User: The target is a DUF5130 family protein from an Actinomycetota bacterium.
Target sequence: MECWVAHVAGGEFFTARQRGDIEQAAQIAQRASGLTFAAFVGDVPSRDAAEDMLVKLPKAESCVLVAVDPQARTVDVVTGPQAQRWLPDDRCRLAILTMSSRFSVGDIAGGLRAGIILLGEQAAHPPELNTDEPA
Starting nanobody, numbered sequentially: QVQLVESGGGLVQAGGSLRLSCAASGRISSDALFGWFRQAPGKEREFVAVVNWSSGSTDYAHSVKGRFTISRDNAKNTVYLQMNSLKPEDTAVYYCAVALGWSHNWGKAYWGQGTQVTVSS

Backbone model:
């Protein structure tokens, strides 16, 4: 299933290659977890705004939204109720920490790719040890 | 705010062990998530291990699972990374990091300065 990836209003934030990398990460994560992954890059004035975006997505209950505001330098990971069962707070915050390390050196696309893949791995109902899949 | 200071890096032969420490000062919320990351020359910084400050729950990158162990000591405000069976590809600067709260502002980085680990063959 192809995941939704939003553009920055008024223009393309990513190159075609970067967008493809993010879309591929979303597909990998969806295959690993059964959840739908979406990314938004643009104006995200609060976590509540990110939650409002999430509830408007198709099948929002099983969706994971990574919302990035490059000007405010904030990232939020918000999850629908079904997704939350597989991605509790610690897992979302690990992804945020992972992404922020790349965001801090200007690599928004690479950070999103890495964070989305990690979220998919975390949600794939691991017994304790995440093992063989990409990471 | 929060300051993180890594220590314990150094030069070690392949197959050897090192234990890294990350001392945190300042206010640490009970829901904090501490992590170790590493960056080799010419490569991107990558996730190594995390631990939940309150619960002790852990997770690891695939490349280090079974060889590295993250732990914490809440009384000393310190997080450790025990690195066993070291390989030359583990050579990197190792960084401690902490996530506090839900929304993260990466312009206000909570990262240590890093400690060098060099594994000779």

Expert: Every structure and binding effect discussed here is a computational prediction, not a measurement.

User: Does N105S/G107S improve binding to the target?

Expert: No, predicted binding is far worse. In the binder's CDR3, N105 only brushes target A72, R73 and T74, and G107 brushes R73. With both serines, no reliable complex emerges. These positions flank the binder's heavily engaged W106, so the loop may lose its shape, but either edit could be responsible.

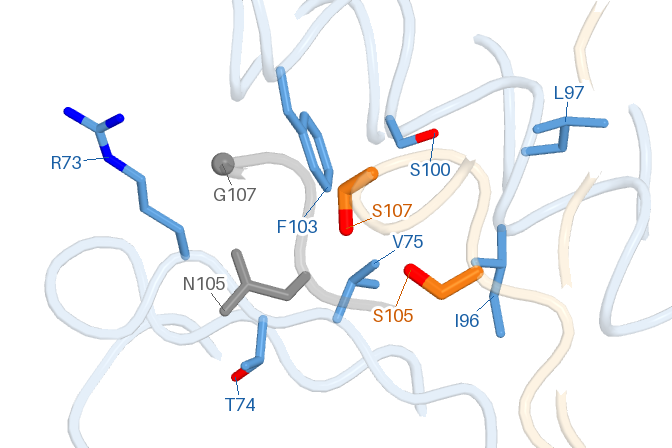
N105S/G107S laid onto the earlier pose near target R73, T74 and V75, with old side chains gray, new ones orange and target residues blue. Throughout, dashed lines are the polar contacts of just the one model drawn; a bond that most other predictions lack is treated as absent in the text.

User: Is the G101P candidate worth synthesizing if my goal is tighter binding?

Expert: No, it is predicted to bind worse. CDR3's G101 lightly touches target R93, and the proline version cannot be placed with confidence. Proline restricts the backbone and removes its amide hydrogen, which may not suit this turn.

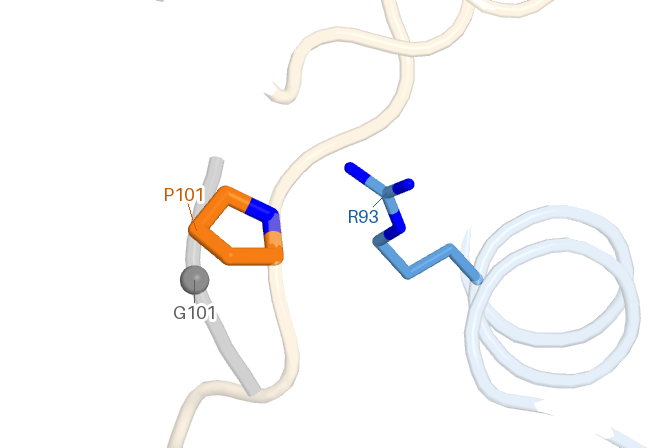
G101P beside target R93.

User: Does V98A/S103Y leave the binder's affinity intact?

Expert: No, predicted affinity drops sharply, with no trustworthy pose. In CDR3, V98 only grazes target L97, while S103 hydrogen-bonds to target D76. A bulky tyrosine may not fit where the small serine does, though this pair cannot separate the edits.

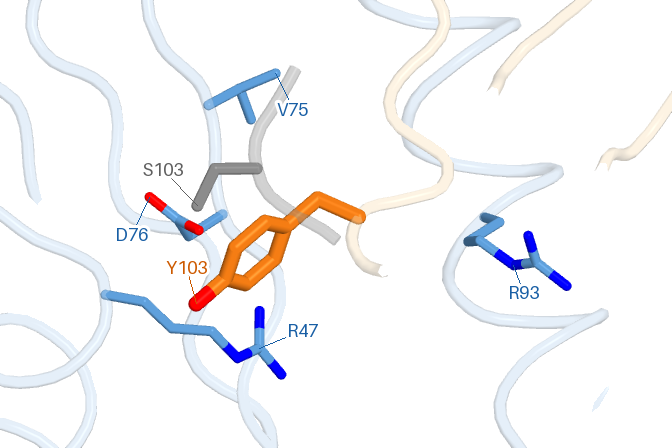
S103Y laid onto the earlier pose near target R47, V75, D76 and R93.

User: If the running best acquires N105Y, which direction would binding move?

Expert: Upward, the prediction says, so this becomes the running best. Where asparagine skims the target, tyrosine rests against target R73, plausibly because an aromatic face pairs well with arginine.

Elsewhere, binder E44 gains a salt bridge to target R113, and binder G101 a backbone hydrogen bond to target R93. Binder D59 trades its hydrogen bond with target Q122 for a salt bridge with R91, while binder W106 leaves target P70. The benefit may therefore extend beyond the ring itself.

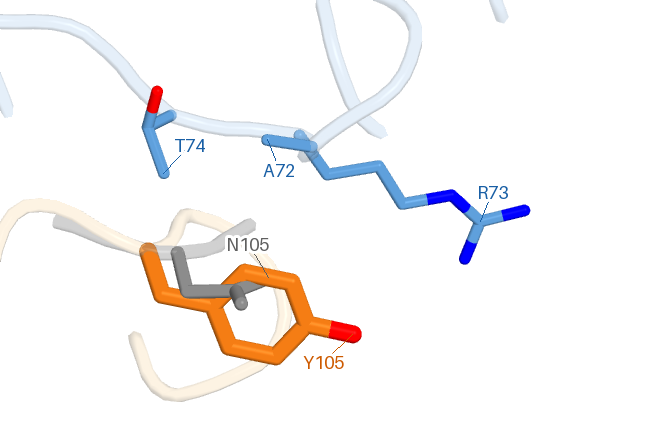
N105Y beside target A72, R73 and T74.

User: Would A32Y/N52R hurt how this binder sticks to the target?

Expert: Yes, it is predicted to hurt badly. CDR1's A32 just reaches target R93, and CDR2's N52 sits against target D90 and hydrogen-bonds to it. Arginine would complement that aspartate's charge, yet no convincing complex forms. Either larger side chain could be crowding the site.

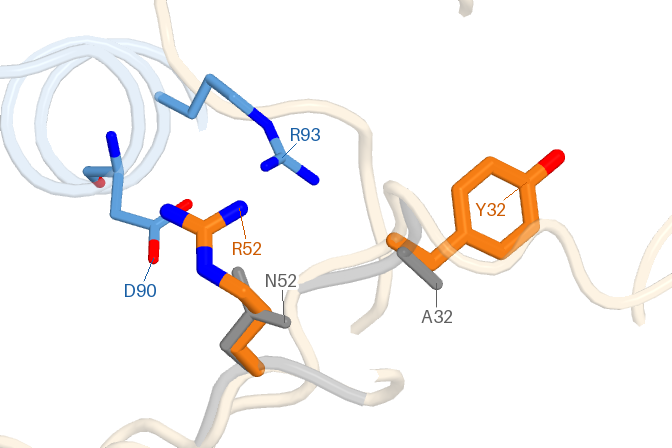
A32Y/N52R laid onto the earlier pose near target D90 and R93.

User: Indicate whether N52D/V98S raises, lowers or preserves binding.

Expert: It lowers predicted binding greatly and leaves the pose uncertain. Aspartate replaces the binder's hydrogen-bonding amide with a negative charge beside target D90, so repulsion is a reasonable suspect. V98 has little target contact to lose, but its edit is not tested separately.

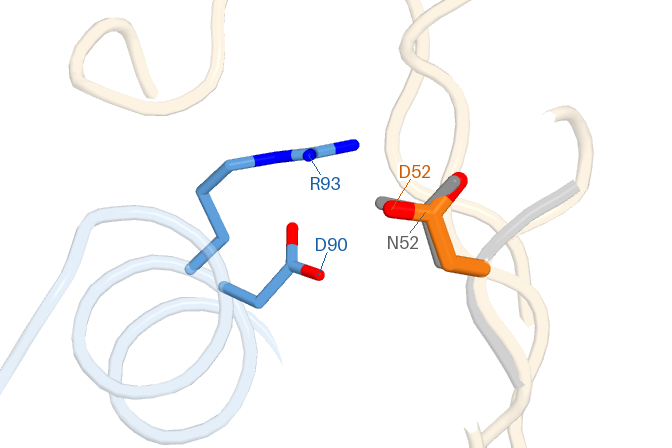
N52D laid onto the earlier pose near target D90 and R93.

User: Does A109T improve binding?

Expert: No, it is roughly neutral in the prediction and is not kept. At this CDR3 position, threonine turns alanine's faint contact with target L97 and S100 into closer packing. There seems to be room for it, but extra contact alone brings no clear gain.

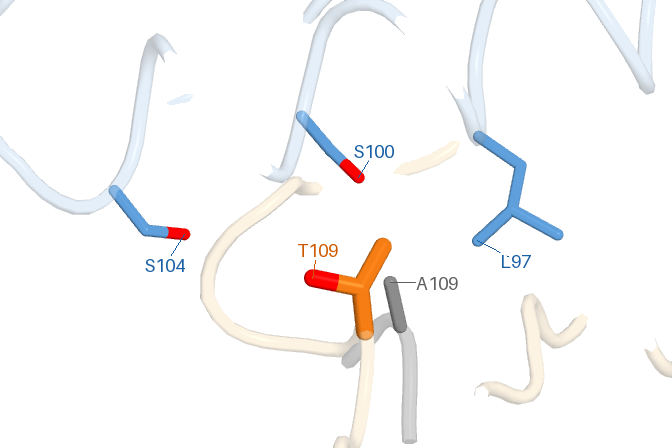
A109T beside target L97, S100 and S104.

User: Is V98A alone worth synthesizing for tighter binding?

Expert: Probably not; predicted binding looks unchanged, so the running best keeps valine. Both side chains make only glancing contact with target L97. This points to S103Y as the likelier problem in the earlier pair, although that candidate lacked Y105.

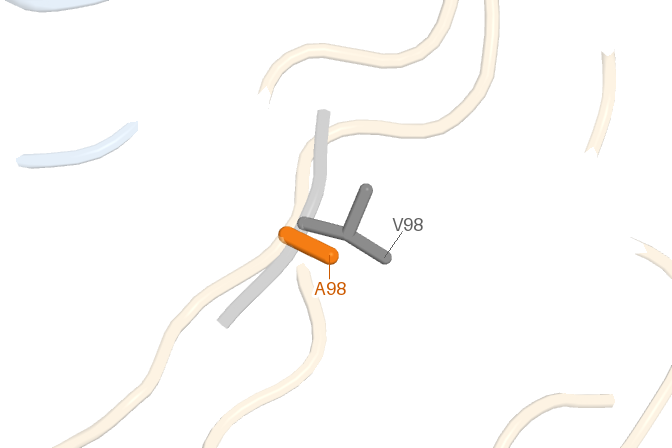
V98A, with no target residue close enough to be drawn.

User: Does W106M leave affinity intact?

Expert: No, computed affinity drops. This CDR3 tryptophan nestles among target V68, R73, T74, V75, S100, F103, S104 and I108, and forms a backbone-to-backbone hydrogen bond with R73. With methionine, the pose shifts and the side chain meets target S46 instead.

Binder F47 also loses target L118, binder G101 its bond to target R93, and binder H104 its packing with target T74. The broad, rigid ring appears to anchor the loop in a way that a slender, flexible methionine cannot.

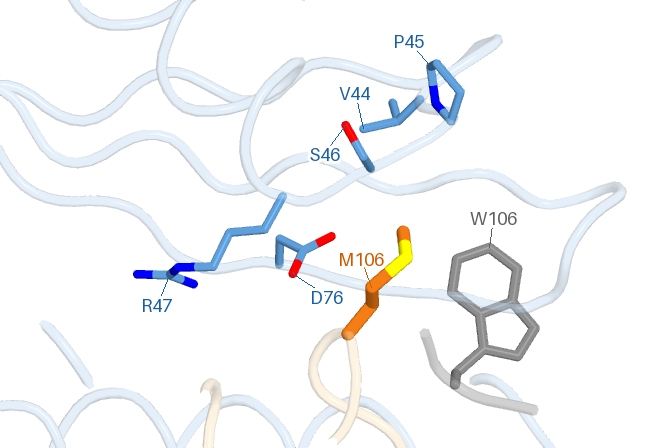
W106M, with the old binder laid onto the new pose, near target V44, P45, S46, R47 and D76.

User: Suppose the running best acquires V98P/A99S. Which way would binding move?

Expert: Far downward, by prediction, with no dependable complex. CDR3's A99 lies against target L97, and its backbone hydrogen-bonds to target R93. Serine puts a polar group by that leucine, while proline at 98 could distort the neighboring backbone. Either might contribute.

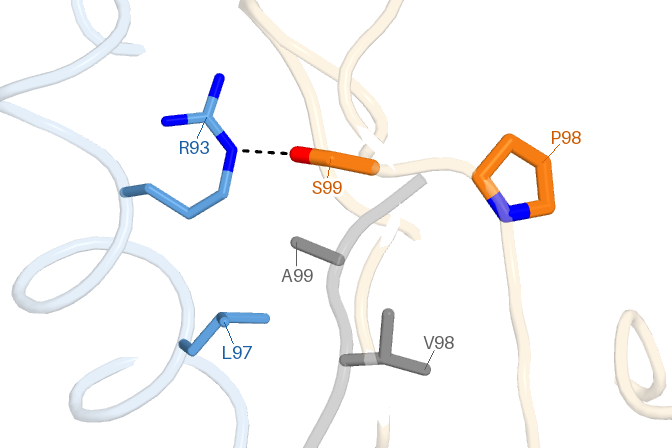
V98P/A99S near target R93 and L97.

User: Would V98S/A99L hurt binding?

Expert: No, it is predicted to help a great deal, and it becomes the running best. Binder S98 stays marginal to target L97, but L99 spreads across R93, I96 and L97 on the target's helix. Binder H104 gains a hydrogen bond to the backbone of target V75, while binder N52 loses its packing with target D90 but keeps the hydrogen bond.

Leucine covering a hydrophobic patch is the likeliest explanation, though the edits are not isolated. Serine's acceptance here also strengthens the suspicion of N52D in the earlier pair.

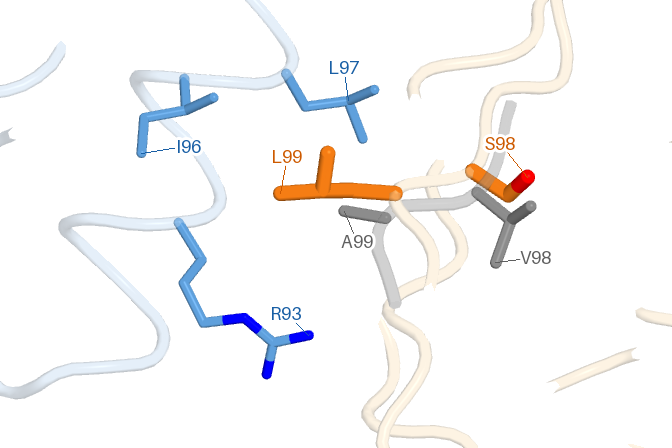
V98S/A99L near target R93, I96 and L97.

User: Indicate whether D59Y/L99T raises, lowers or preserves binding.

Expert: It lowers predicted binding by a wide margin. In CDR2, tyrosine gives up D59's salt bridge to target R91, instead touching target D90 and L94 and hydrogen-bonding to D90. The shorter, more polar T99 keeps only target L97.

Hydrogen bonds also vanish from binder H104 to target V75 and D76, and from binder W111 to target S100. Lost charge pairing and lost hydrophobic coverage may both matter.

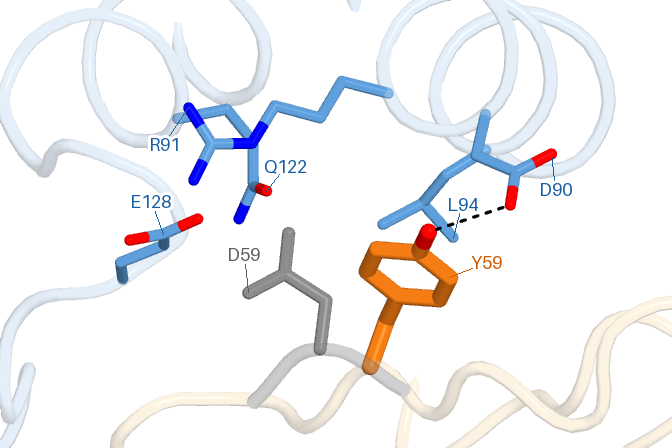
D59Y near target D90, R91, L94, Q122 and E128.

User: Does N52K/Y105W improve binding?

Expert: No, predicted binding is worse. Binder K52 replaces the hydrogen bond to target D90 with packing and a salt bridge. However, W105 only skims target R73 and T74, where tyrosine sat firmly against R73, and binder H104 loses a hydrogen bond to the backbone of target V75. A new salt bridge and a larger ring do not guarantee a gain, and the cost cannot be assigned to one edit.

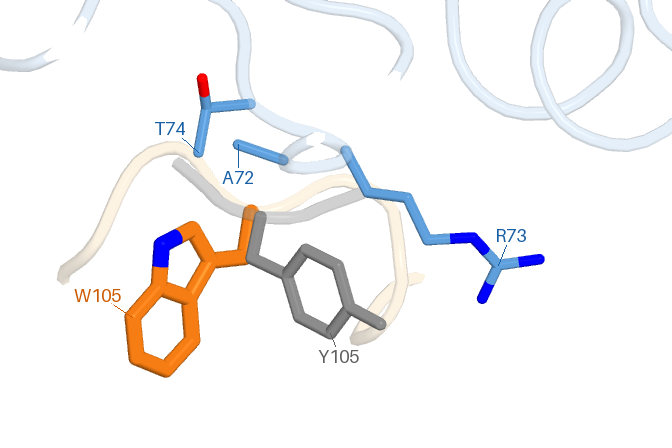
Y105W beside target A72, R73 and T74.

User: Is S55T/W102N worth synthesizing for tighter binding?

Expert: Yes, likely so: predicted binding improves, making it the running best. CDR2 position 55 has no steady target contact with either residue. In CDR3, W102 lies against target D89 and R93, whereas N102 only brushes R93. Binder H104 again loses a hydrogen bond to the backbone of target V75. The contacts do not explain this gain, and neither edit can claim it alone.

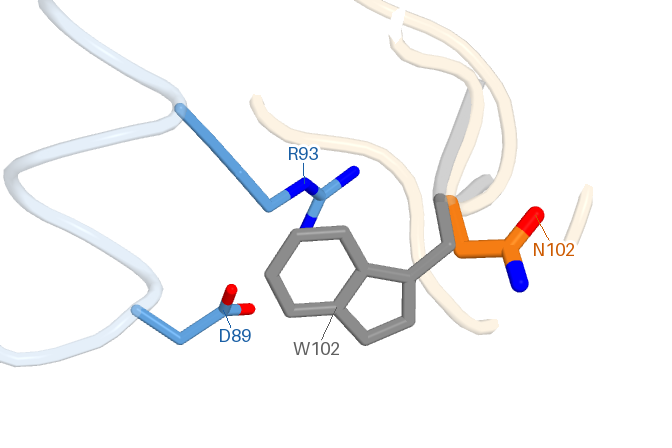
W102N near target D89 and R93.

User: Does L33W/D59Q leave affinity intact?

Expert: No, predicted affinity falls steeply, and no credible pose is found. CDR1's L33 rests against target R93, where tryptophan may be too bulky. Neutral glutamine cannot keep binder D59's salt bridge with target R91. Both candidates that replace D59 fare badly, but each carries another edit.

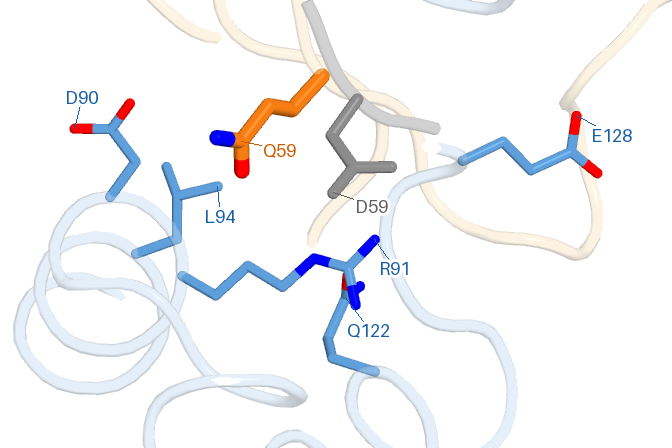
D59Q near target D90, R91, L94, Q122 and E128.

User: Which design comes out best overall?

Expert: The one carrying S55T/V98S/A99L/W102N/N105Y. It is predicted to bind far better than the start, with a confidently modelled interface.
Final sequence: QVQLVESGGGLVQAGGSLRLSCAASGRISSDALFGWFRQAPGKEREFVAVVNWSTGSTDYAHSVKGRFTISRDNAKNTVYLQMNSLKPEDTAVYYCASLLGNSHYWGKAYWGQGTQVTVSS

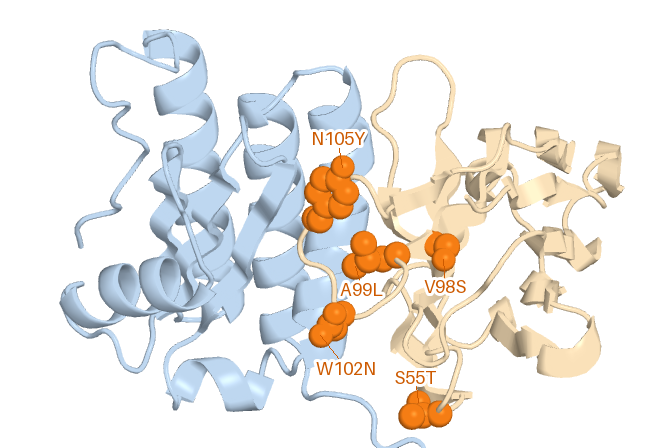
The whole final complex, target pale blue and binder pale orange, with side chains that differ from the start as orange spheres.

User: What does this target want from a binder?

Expert: The predictions favor a CDR3 that grips both the target's R73 to D76 strand and the helix around L97. The clearest single-edit evidence supports tryptophan at binder 106, reaching target V68, F103 and I108, tyrosine at 105 against target R73, and glycine over proline at 101. Binder H104 adds backbone pairing with target V75 and a hydrogen bond to D76.

Along the helix, the predictions favor hydrophobic coverage, especially leucine at binder 99 over target R93, I96 and L97. Binder F37, F47, V50 and W111 extend that coverage around target L94 and L97, though they are untested here.

Around the edges, the favored design pairs binder N52 with target D90, binder D59 with target R91, binder E44 with target R102 and R113, and binder K65 with target E128. Binder 98 tolerates alanine or serine, 109 tolerates threonine, and 102 does not need a large ring.

The predictions argue against methionine at 106 and proline at 101. Less certainly, because these edits come in pairs, they disfavor small polar residues at 99, charged residues at 52, loss of the acid at 59, bulky rings at 32, 33 or 103, proline at 98, tryptophan at 105, and serines at 105 and 107.